# Shaping a nanobody against a Xenorhabdus AMP-binding protein

The target, from an AMP-binding protein of Xenorhabdus bovienii: QASPLSARDRVLQFTAVAFDTAVSEIFPTLAAGATLILRPTHLHIPDTEFNAFLQEQRITVLDVPTAFWHLWVQELAAGRCSFSRYLRTVTV

The starting nanobody, numbered sequentially: EVQLVESGGGQVETGGSLRLSCQASGSTFSRYYMAWFRQRPGKEREFVATIEPGSGSTTYGSSVKGRFTISRDNAKSTVYLQMNSLKPEDTAVYYCYAGNSNDGSWGQGTQVTVSS

Structure prediction before any mutation:
């Protein structure tokens, strides 16, 4: 079930900021009163630091590219990271 | 948009088997990455298995590889998890997850309890 954004959401801005991204990700986040977290540039692969960032920032929503998802699944399957308990929505 | 309903959980003895089902509604099932995760109280969700749309390629968590099998039936909009050789460590709430570029949804979960 896809859940609409609420003020309790903490949305990770994954893609580079552009006008199209602002319309599709940034504005709906702000319109819902949610918190937008910008992705640090160096966190572009699904390693331990990326997963720690998700937990530390309590990210609830993110949209990842397909290639990133495939790498992330491999890390999860190997047991090198866990899926944060705060994540409620991950779109691919 | 997609809604997921898990079923098939229950109590079983060590060494037993269970088959979980997750029925999807509301969208084109064949285009979703489908996955199973599990969670014990107070712990992070643990990846169990995923199956890709199209290719049907599967990936398994190291703790379940060889014992669990994920499969999908696109005609019935259902993903399955066959769980064999169950251990007490497999006790958890099992969640079905479906995702594509537009949608990402979790089911409500189904409890699996493996007794000694």
């Amino acid at each position: 079930q896809a859940s609409p954004l609420s003020a309790r959401d903490r949305v990770l801005q994954f893609t580079a900021v552009a006008f199209d991204t602002a319309v599709s990700e940034i504005f709906p986040t702000l319109a819902a009163g949610a918190t937008l977290i910008l992705r640090p540039t160096h966190l572009h692969i699904p390693d331990t630091e990326f997963n720690a960032f998700l937990q530390e920032q309590r990210i609830t929503v993110l949209d990842v590219p397909t290639a990133f998802w495939h790498l992330w699944v491999q890390e999860l399957a190997a047991g090198r990271c866990s899926f944060s308990r705060y994540l409620r929505t991950v779109t691919v | 948009e997609v809604q997921l309903v898990e079923s098939g959980g229950g109590q079983v003895e060590t060494g037993g088997s269970l088959r979980l089902s997750c029925q999807a509604s509301g969208s084109t099932f064949s285009r979703y990455y489908m996955a199973w995760f599990r969670q014990r109280p107070g712990k992070e969700r643990e990846f169990v298995a995923t199956i890709e749309p199209g290719s049907g390629s599967t990936t398994y968590g190291s703790s379940v590889k060889g014992r669990f099998t994920i499969s999908r039936d696109n005609a019935k909009s259902t993903v399955y998890l066959q769980m064999n050789s169950l251990k007490p460590e497999d006790t958890a709430v099992y969640y079905c997850y479906a995702g594509n570029s537009n949608d990402g949804s979790w089911g409500q979960g189904t409890q699996v309890t493996v007794s000694s």

The site includes a target helix carrying Trp69, His70 and Val73, a loop around Phe83 and Arg85, and a strand, Thr89 to Thr91, followed by Val92. The binder's CDR1 and CDR2 face the helix, CDR3 follows the strand, and framework residues meet the loop. Every structure and binding effect here is computed, not measured.

## CDR1 and CDR3 at the helix and strand

The binder's Tyr33 rests on the target's Trp69 and Val92 and hydrogen-bonds to His70. Is Tyr33 to Asn positive, negative or null for predicted affinity?

Result: Strongly negative, most likely. No reliable pose emerges. Asn probably cannot cover the surface that the ring did.

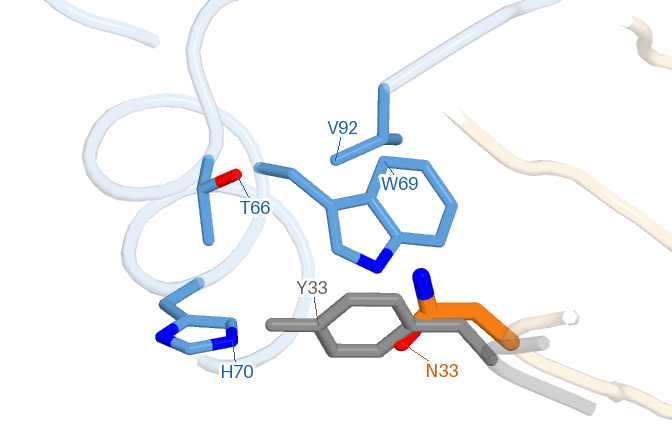
Tyr33 to Asn, with the old side chain gray, the new orange, and target Trp69, His70 and Val92 blue. These views use one predicted model apiece and draw its polar contacts as dashes; some don't hold up in repeat predictions, and the text doesn't count them.

The binder's Gly104 only grazes the target strand. Does Gly104 to Ala raise predicted binding?

Result: It does, and this mutant becomes the current lead. Ala packs against the target's Thr89, while the framework's Arg45 and Trp106 adjust their contacts. The methyl may fill a small gap or steady CDR3.

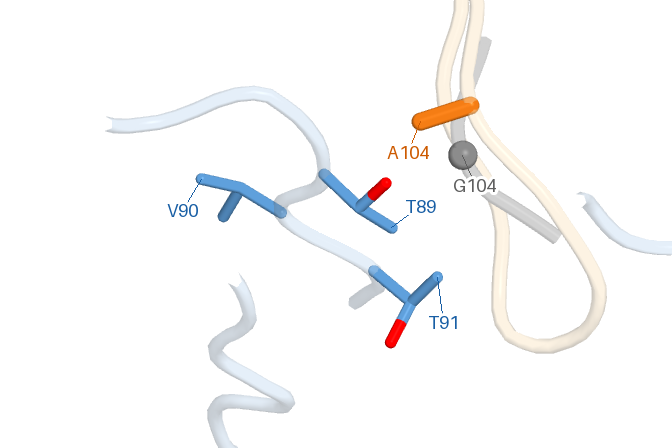
Gly104 to Ala beside target Thr89, Val90 and Thr91.

The binder's Tyr33 still touches the target's Trp69, His70 and Val92. With Tyr33 to Ser, does predicted binding drop?

Result: Yes, steeply, with no dependable pose. Ser offers a hydroxyl but presumably lacks the ring's reach.

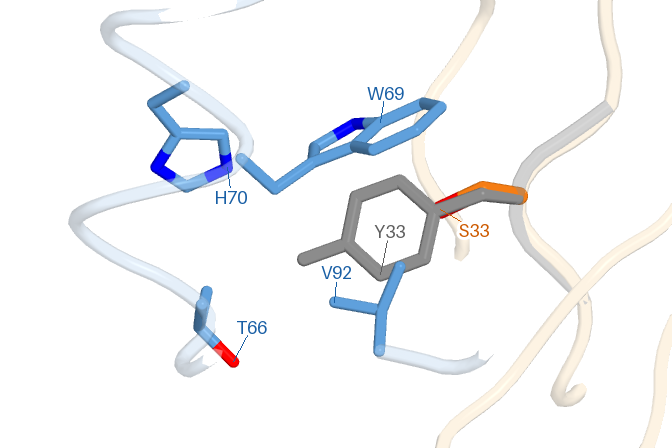
Tyr33 to Ser, overlaid on the lead's pose, near target Trp69, His70 and Val92.

Does predicted binding survive Tyr33 to Leu, amid those same target residues?

Result: No, it weakens greatly, and the pose is uncertain. Hydrophobic bulk seems insufficient here; a flat ring may matter.

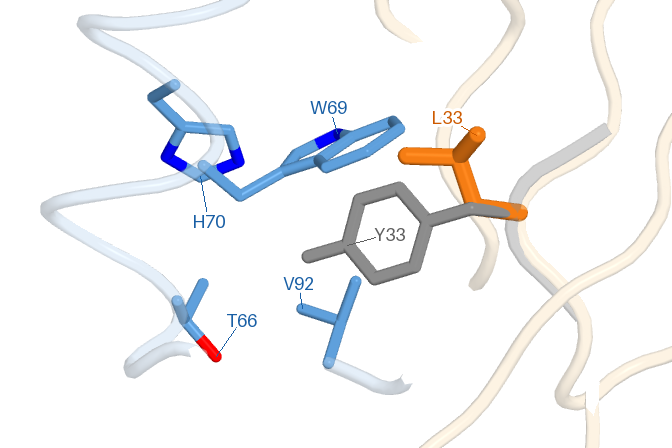
Tyr33 to Leu, overlaid on the lead's pose, near target Trp69, His70 and Val92.

## CDR2 and the length of CDR3

The binder's Thr50, Asp103 and Ala104 touch the target's Val73, Ala2 and Thr89, respectively. Do Thr50 to Val, Asp103 to Met and Ala104 to Arg improve on the current lead?

Result: No, predicted binding declines sharply, leaving no credible pose. Arg may crowd the strand, but any of the changes could be responsible.

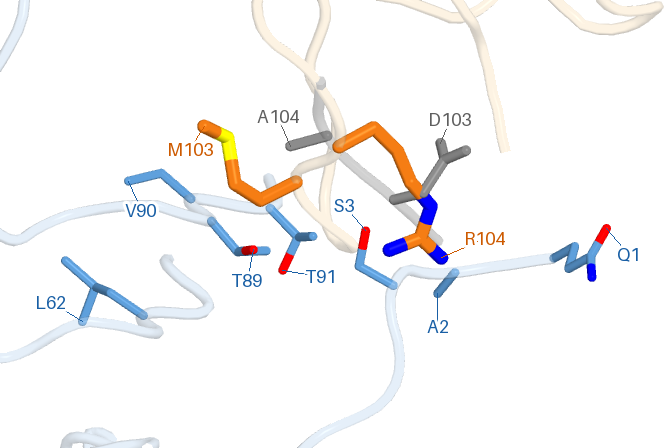
Ala104 to Arg and Asp103 to Met, overlaid on the lead's pose, near target Ala2 and Thr89.

The binder's Thr59 touches the target's Val73, while Tyr97 and Ser101 hydrogen-bond to the backbone of target Val90 and Val92. Are Thr59 to Leu, Tyr97 to Phe and Ser101 to Phe together harmful or helpful?

Result: Very harmful, the prediction suggests, with no trustworthy pose. Losing Tyr97's hydroxyl is one possible cause, added bulk another.

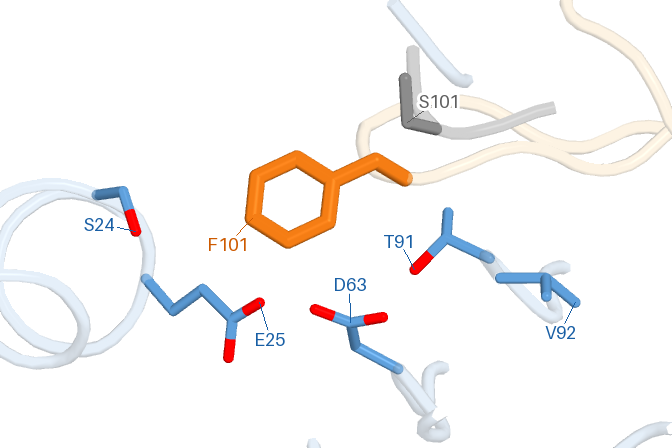
Ser101 to Phe near target Asp63, Thr91 and Val92.

The binder's Gly99 just brushes the target's Val90. How would you rate Gly99 to Leu for predicted affinity?

Result: Positive, most likely, making this the current lead. Leu packs against the target's Trp69, Val90, Thr91 and Val92, apparently filling a hydrophobic hollow between helix and strand. The binder's Glu1 and Asp103 gain contacts with the target's N terminus, while Ser101 loses its backbone bond and Ala104 loosens.

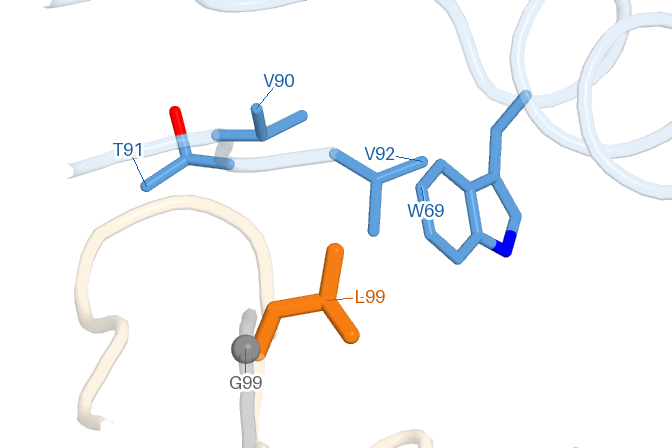
Gly99 to Leu among target Trp69, Val90, Thr91 and Val92.

The binder's Thr50 lies against the target's Val73. Does Thr50 to Asn raise predicted binding?

Result: It doesn't; it lowers it. Asn still touches Val73, so the contacts offer no explanation, though a polar amide may suit valine less well.

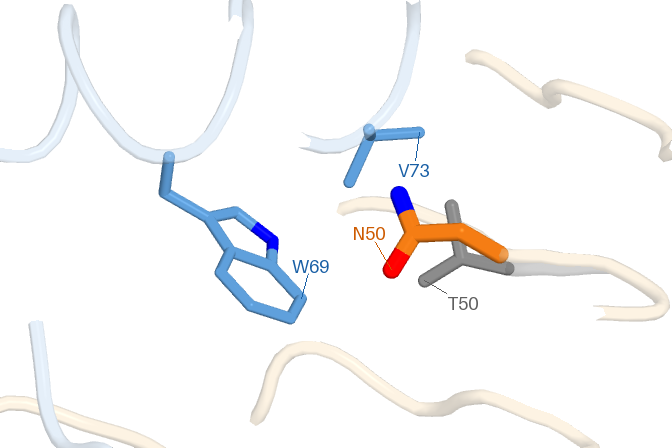
Thr50 to Asn beside target Trp69 and Val73.

The binder's Asn100 and Asn102 make backbone hydrogen bonds with the target's Val92 and Ala2, and Ala104 skims the strand. With Asn100 to Lys, Asn102 to Asp and Ala104 to Thr, does predicted binding drop?

Result: Yes, heavily. Asp102 keeps its bond and Thr104 gains strand contacts, but Lys100 loses the Val92 bond, and the binder's Glu52 loses its bond to target His70. Those losses may outweigh the gains.

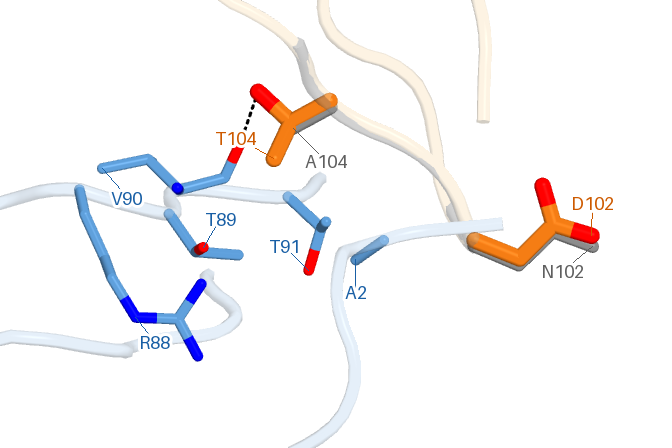
Ala104 to Thr and Asn102 to Asp near target Ala2, Thr89, Val90 and Thr91.

The binder's Leu99 sits between the target's Trp69 and strand. Does predicted binding survive Leu99 to Met?

Result: Yes, about intact, and the current lead keeps Leu. Met touches the same residues, suggesting that either flexible hydrophobic chain fits.

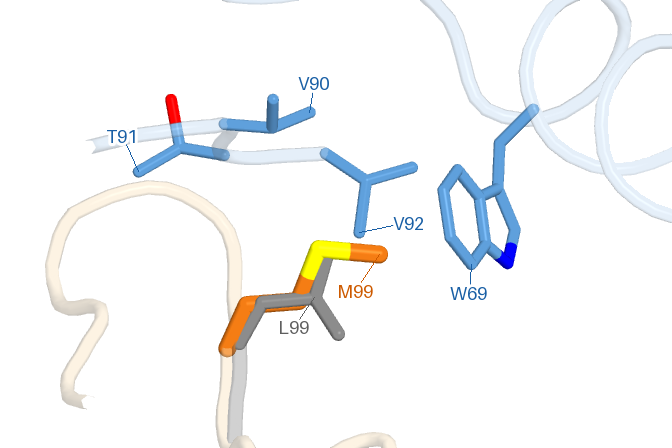
Leu99 to Met among target Trp69, Val90, Thr91 and Val92.

## Around the target's chain ends

The binder's Tyr33 contacts the target's Trp69, His70 and Val92; Asn100 bonds to Val92's backbone, and Ser101 lightly touches that residue. Do Tyr33 to His, Asn100 to Ser and Ser101 to Thr improve on the current lead?

Result: Yes, predicted binding improves, and all three changes carry forward. Ser100 keeps the backbone bond, while His33 and Thr101 touch only lightly. The contacts don't explain the gain, and no single change can be credited. His does preserve a flat ring, which Asn, Ser and Leu lack.

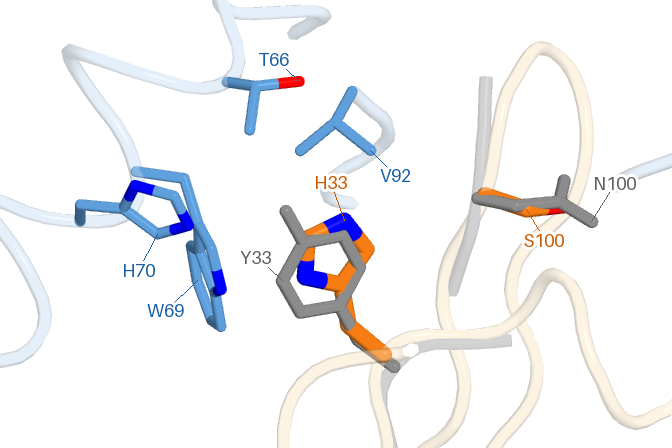
Tyr33 to His and Asn100 to Ser near target Trp69, His70 and Val92.

The binder's Tyr97 and Asp103 bond to the backbone of target Val90 and Ala2, and Ala104 skims the strand. Are Tyr97 to Arg, Asp103 to Glu and Ala104 to Val harmful or helpful?

Result: Very harmful in the prediction, which finds no reliable pose. Together they may disturb CDR3's fit along the strand.

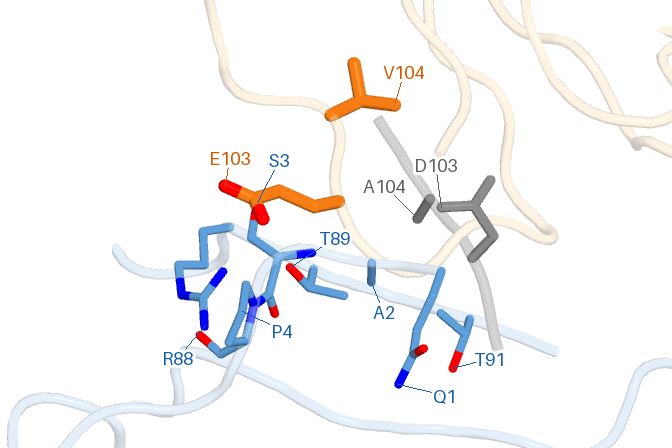
Asp103 to Glu and Ala104 to Val, overlaid on the lead's pose, near target Ala2 and Thr89.

The binder's His33 grazes the target helix, Asp103 holds target Gln1 and Ala2, and Ala104 borders the strand. How would you rate His33 to Tyr, Asp103 to Asn and Ala104 to Trp?

Result: Strongly negative for predicted affinity, with no convincing pose. Earlier leads accommodate Tyr33, so suspicion falls on Trp's bulk or Asp103's lost charge.

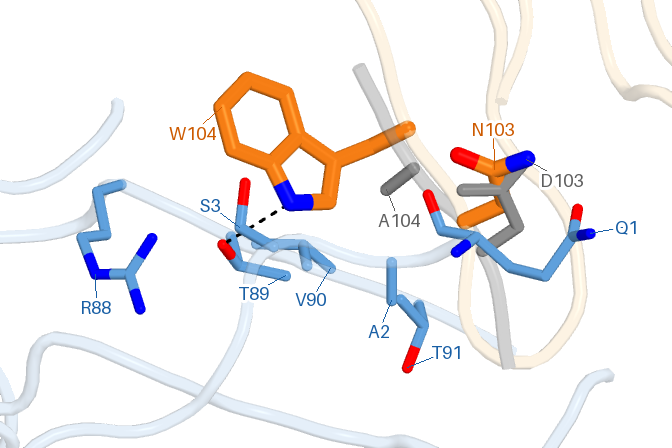
Ala104 to Trp and Asp103 to Asn near target Gln1, Ala2 and Thr89.

The binder's Asn102 shares a backbone hydrogen bond with the target's Ala2. Does Asn102 to Ser raise predicted binding?

Result: It doesn't; it lowers it. Ser makes no lasting target contact, and the binder's Glu1 loses its bond to target Ser3. Asn may shape the loop so that its backbone meets Ala2.

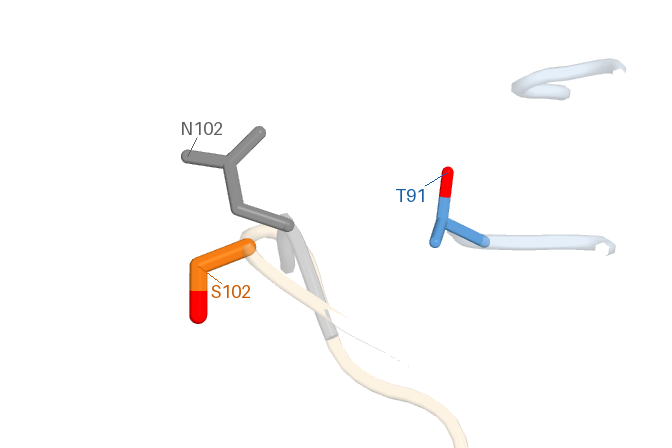
Asn102 to Ser near target Thr91.

The binder's Tyr97 and Asn102 bond to target Val90 and Ala2, and Thr101 brushes target Val92. With Tyr97 to Asp, Thr101 to Leu and Asn102 to Ser, does predicted binding drop?

Result: Yes, sharply, and no pose is dependable. Ser102 alone costs less, so the other changes probably add to the damage.

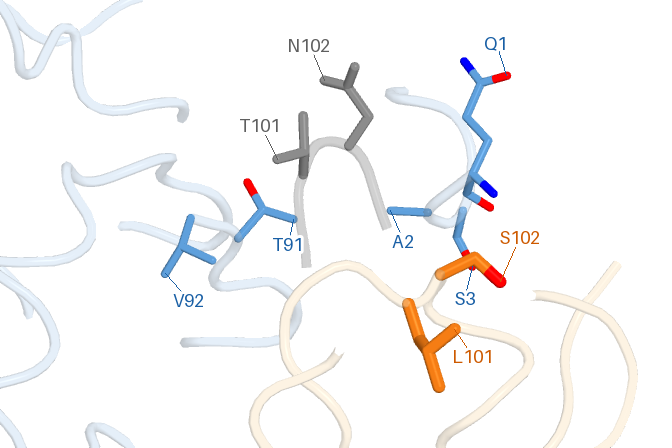
Asn102 to Ser and Thr101 to Leu, overlaid on the lead's pose, near target Ala2 and Val92.

## Between Trp69 and the strand

The binder's His33 grazes the target helix, Leu99 fills the hollow, and Asn102 bonds to target Ala2. Does predicted binding survive His33 to Tyr, Leu99 to Phe and Asn102 to Tyr?

Result: No, it weakens greatly. Tyr33 and Phe99 both pack on target Trp69 and Val92, but Phe misses Val90 and Thr91, and Tyr102 loses the Ala2 bond. The binder's Arg45 also loses loop contacts, suggesting a wider shift.

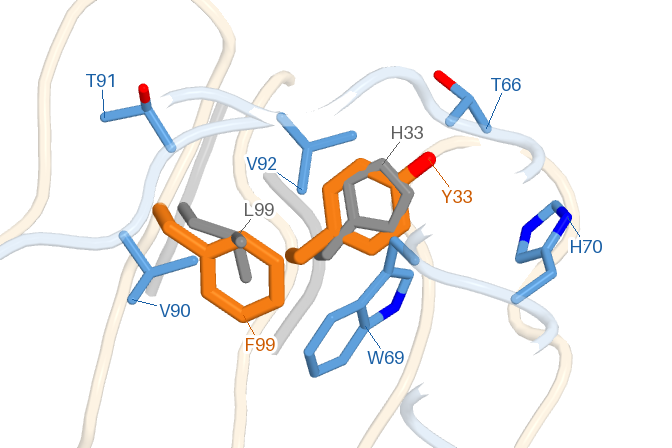
Leu99 to Phe and His33 to Tyr near target Trp69, His70 and Val92.

The binder's Leu99 touches the target's Trp69, Val90, Thr91 and Val92. Does Leu99 to Phe alone improve on the current lead?

Result: No, predicted binding declines. Phe keeps the other contacts but loses Val90; its rigid ring probably fits the hollow less well.

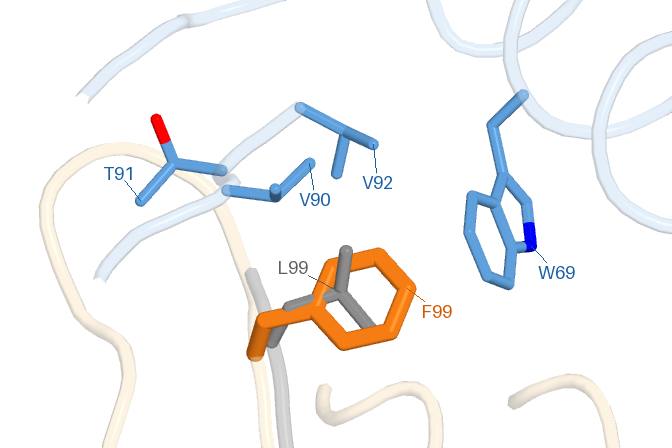
Leu99 to Phe among target Trp69, Val90, Thr91 and Val92.

The binder's Leu99 occupies that hollow, while Asn102 and Asp103 bond to target Ala2. Are Leu99 to Glu, Asn102 to Pro and Asp103 to Asn harmful or helpful?

Result: Very harmful, by prediction, with no credible pose. Burying a charge and constraining the loop with Pro are both plausible causes.

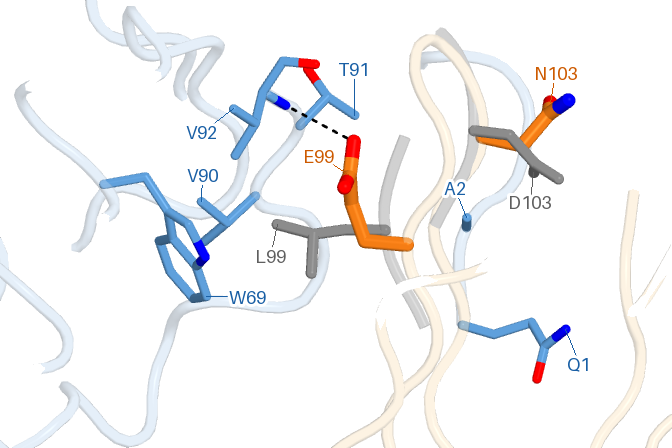
Leu99 to Glu and Asp103 to Asn near target Ala2, Trp69 and Val90.

The binder's Tyr97 hydrogen-bonds to the backbone of target Val90. How would you rate Tyr97 to Gln for predicted affinity?

Result: Strongly negative, most likely. Gln scarcely touches target Arg88 and Val90, and the binder's Arg45 and Glu1 lose hydrogen bonds too. Tyr's ring probably holds its hydroxyl where the strand can meet it.

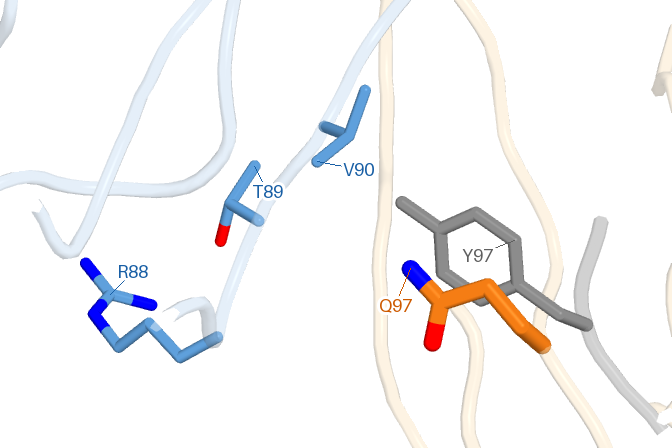
Tyr97 to Gln beside target Arg88, Thr89 and Val90.

## What this target wants

The best design carries Tyr33 to His, Gly99 to Leu, Asn100 to Ser, Ser101 to Thr and Gly104 to Ala. It is predicted to bind far better than the start, with moderate confidence in its interface.

Its sequence: EVQLVESGGGQVETGGSLRLSCQASGSTFSRYHMAWFRQRPGKEREFVATIEPGSGSTTYGSSVKGRFTISRDNAKSTVYLQMNSLKPEDTAVYYCYALSTNDASWGQGTQVTVSS

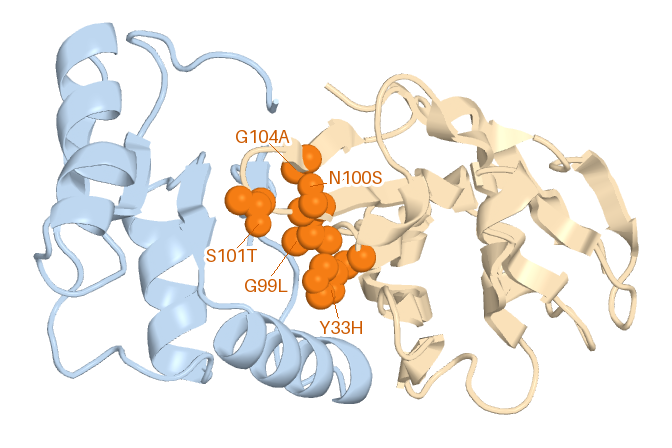
The whole final complex, target pale blue and binder pale orange, with changed side chains as orange spheres.

The predictions favor a binder whose CDR3 follows the target strand: Tyr97 bonding to Val90, Leu or Met at 99 against Trp69, and a backbone bond from 100 to Val92. They favor small Ala at 104, and Asn102 and Asp103 beside the target's N terminus. Facing the helix, they favor a ring at binder position 33 and Thr at 50. The binder's Phe37, Phe47 and Trp106 supply aromatic packing, and Glu44 pairs with target Arg85, though these go untested.

The predictions discourage Asn, Ser or Leu at 33, Asn at 50, Gln at 97, Phe at 99 and Ser at 102. Anything larger than Ala at 104 also looks risky, although that evidence comes only from combined changes.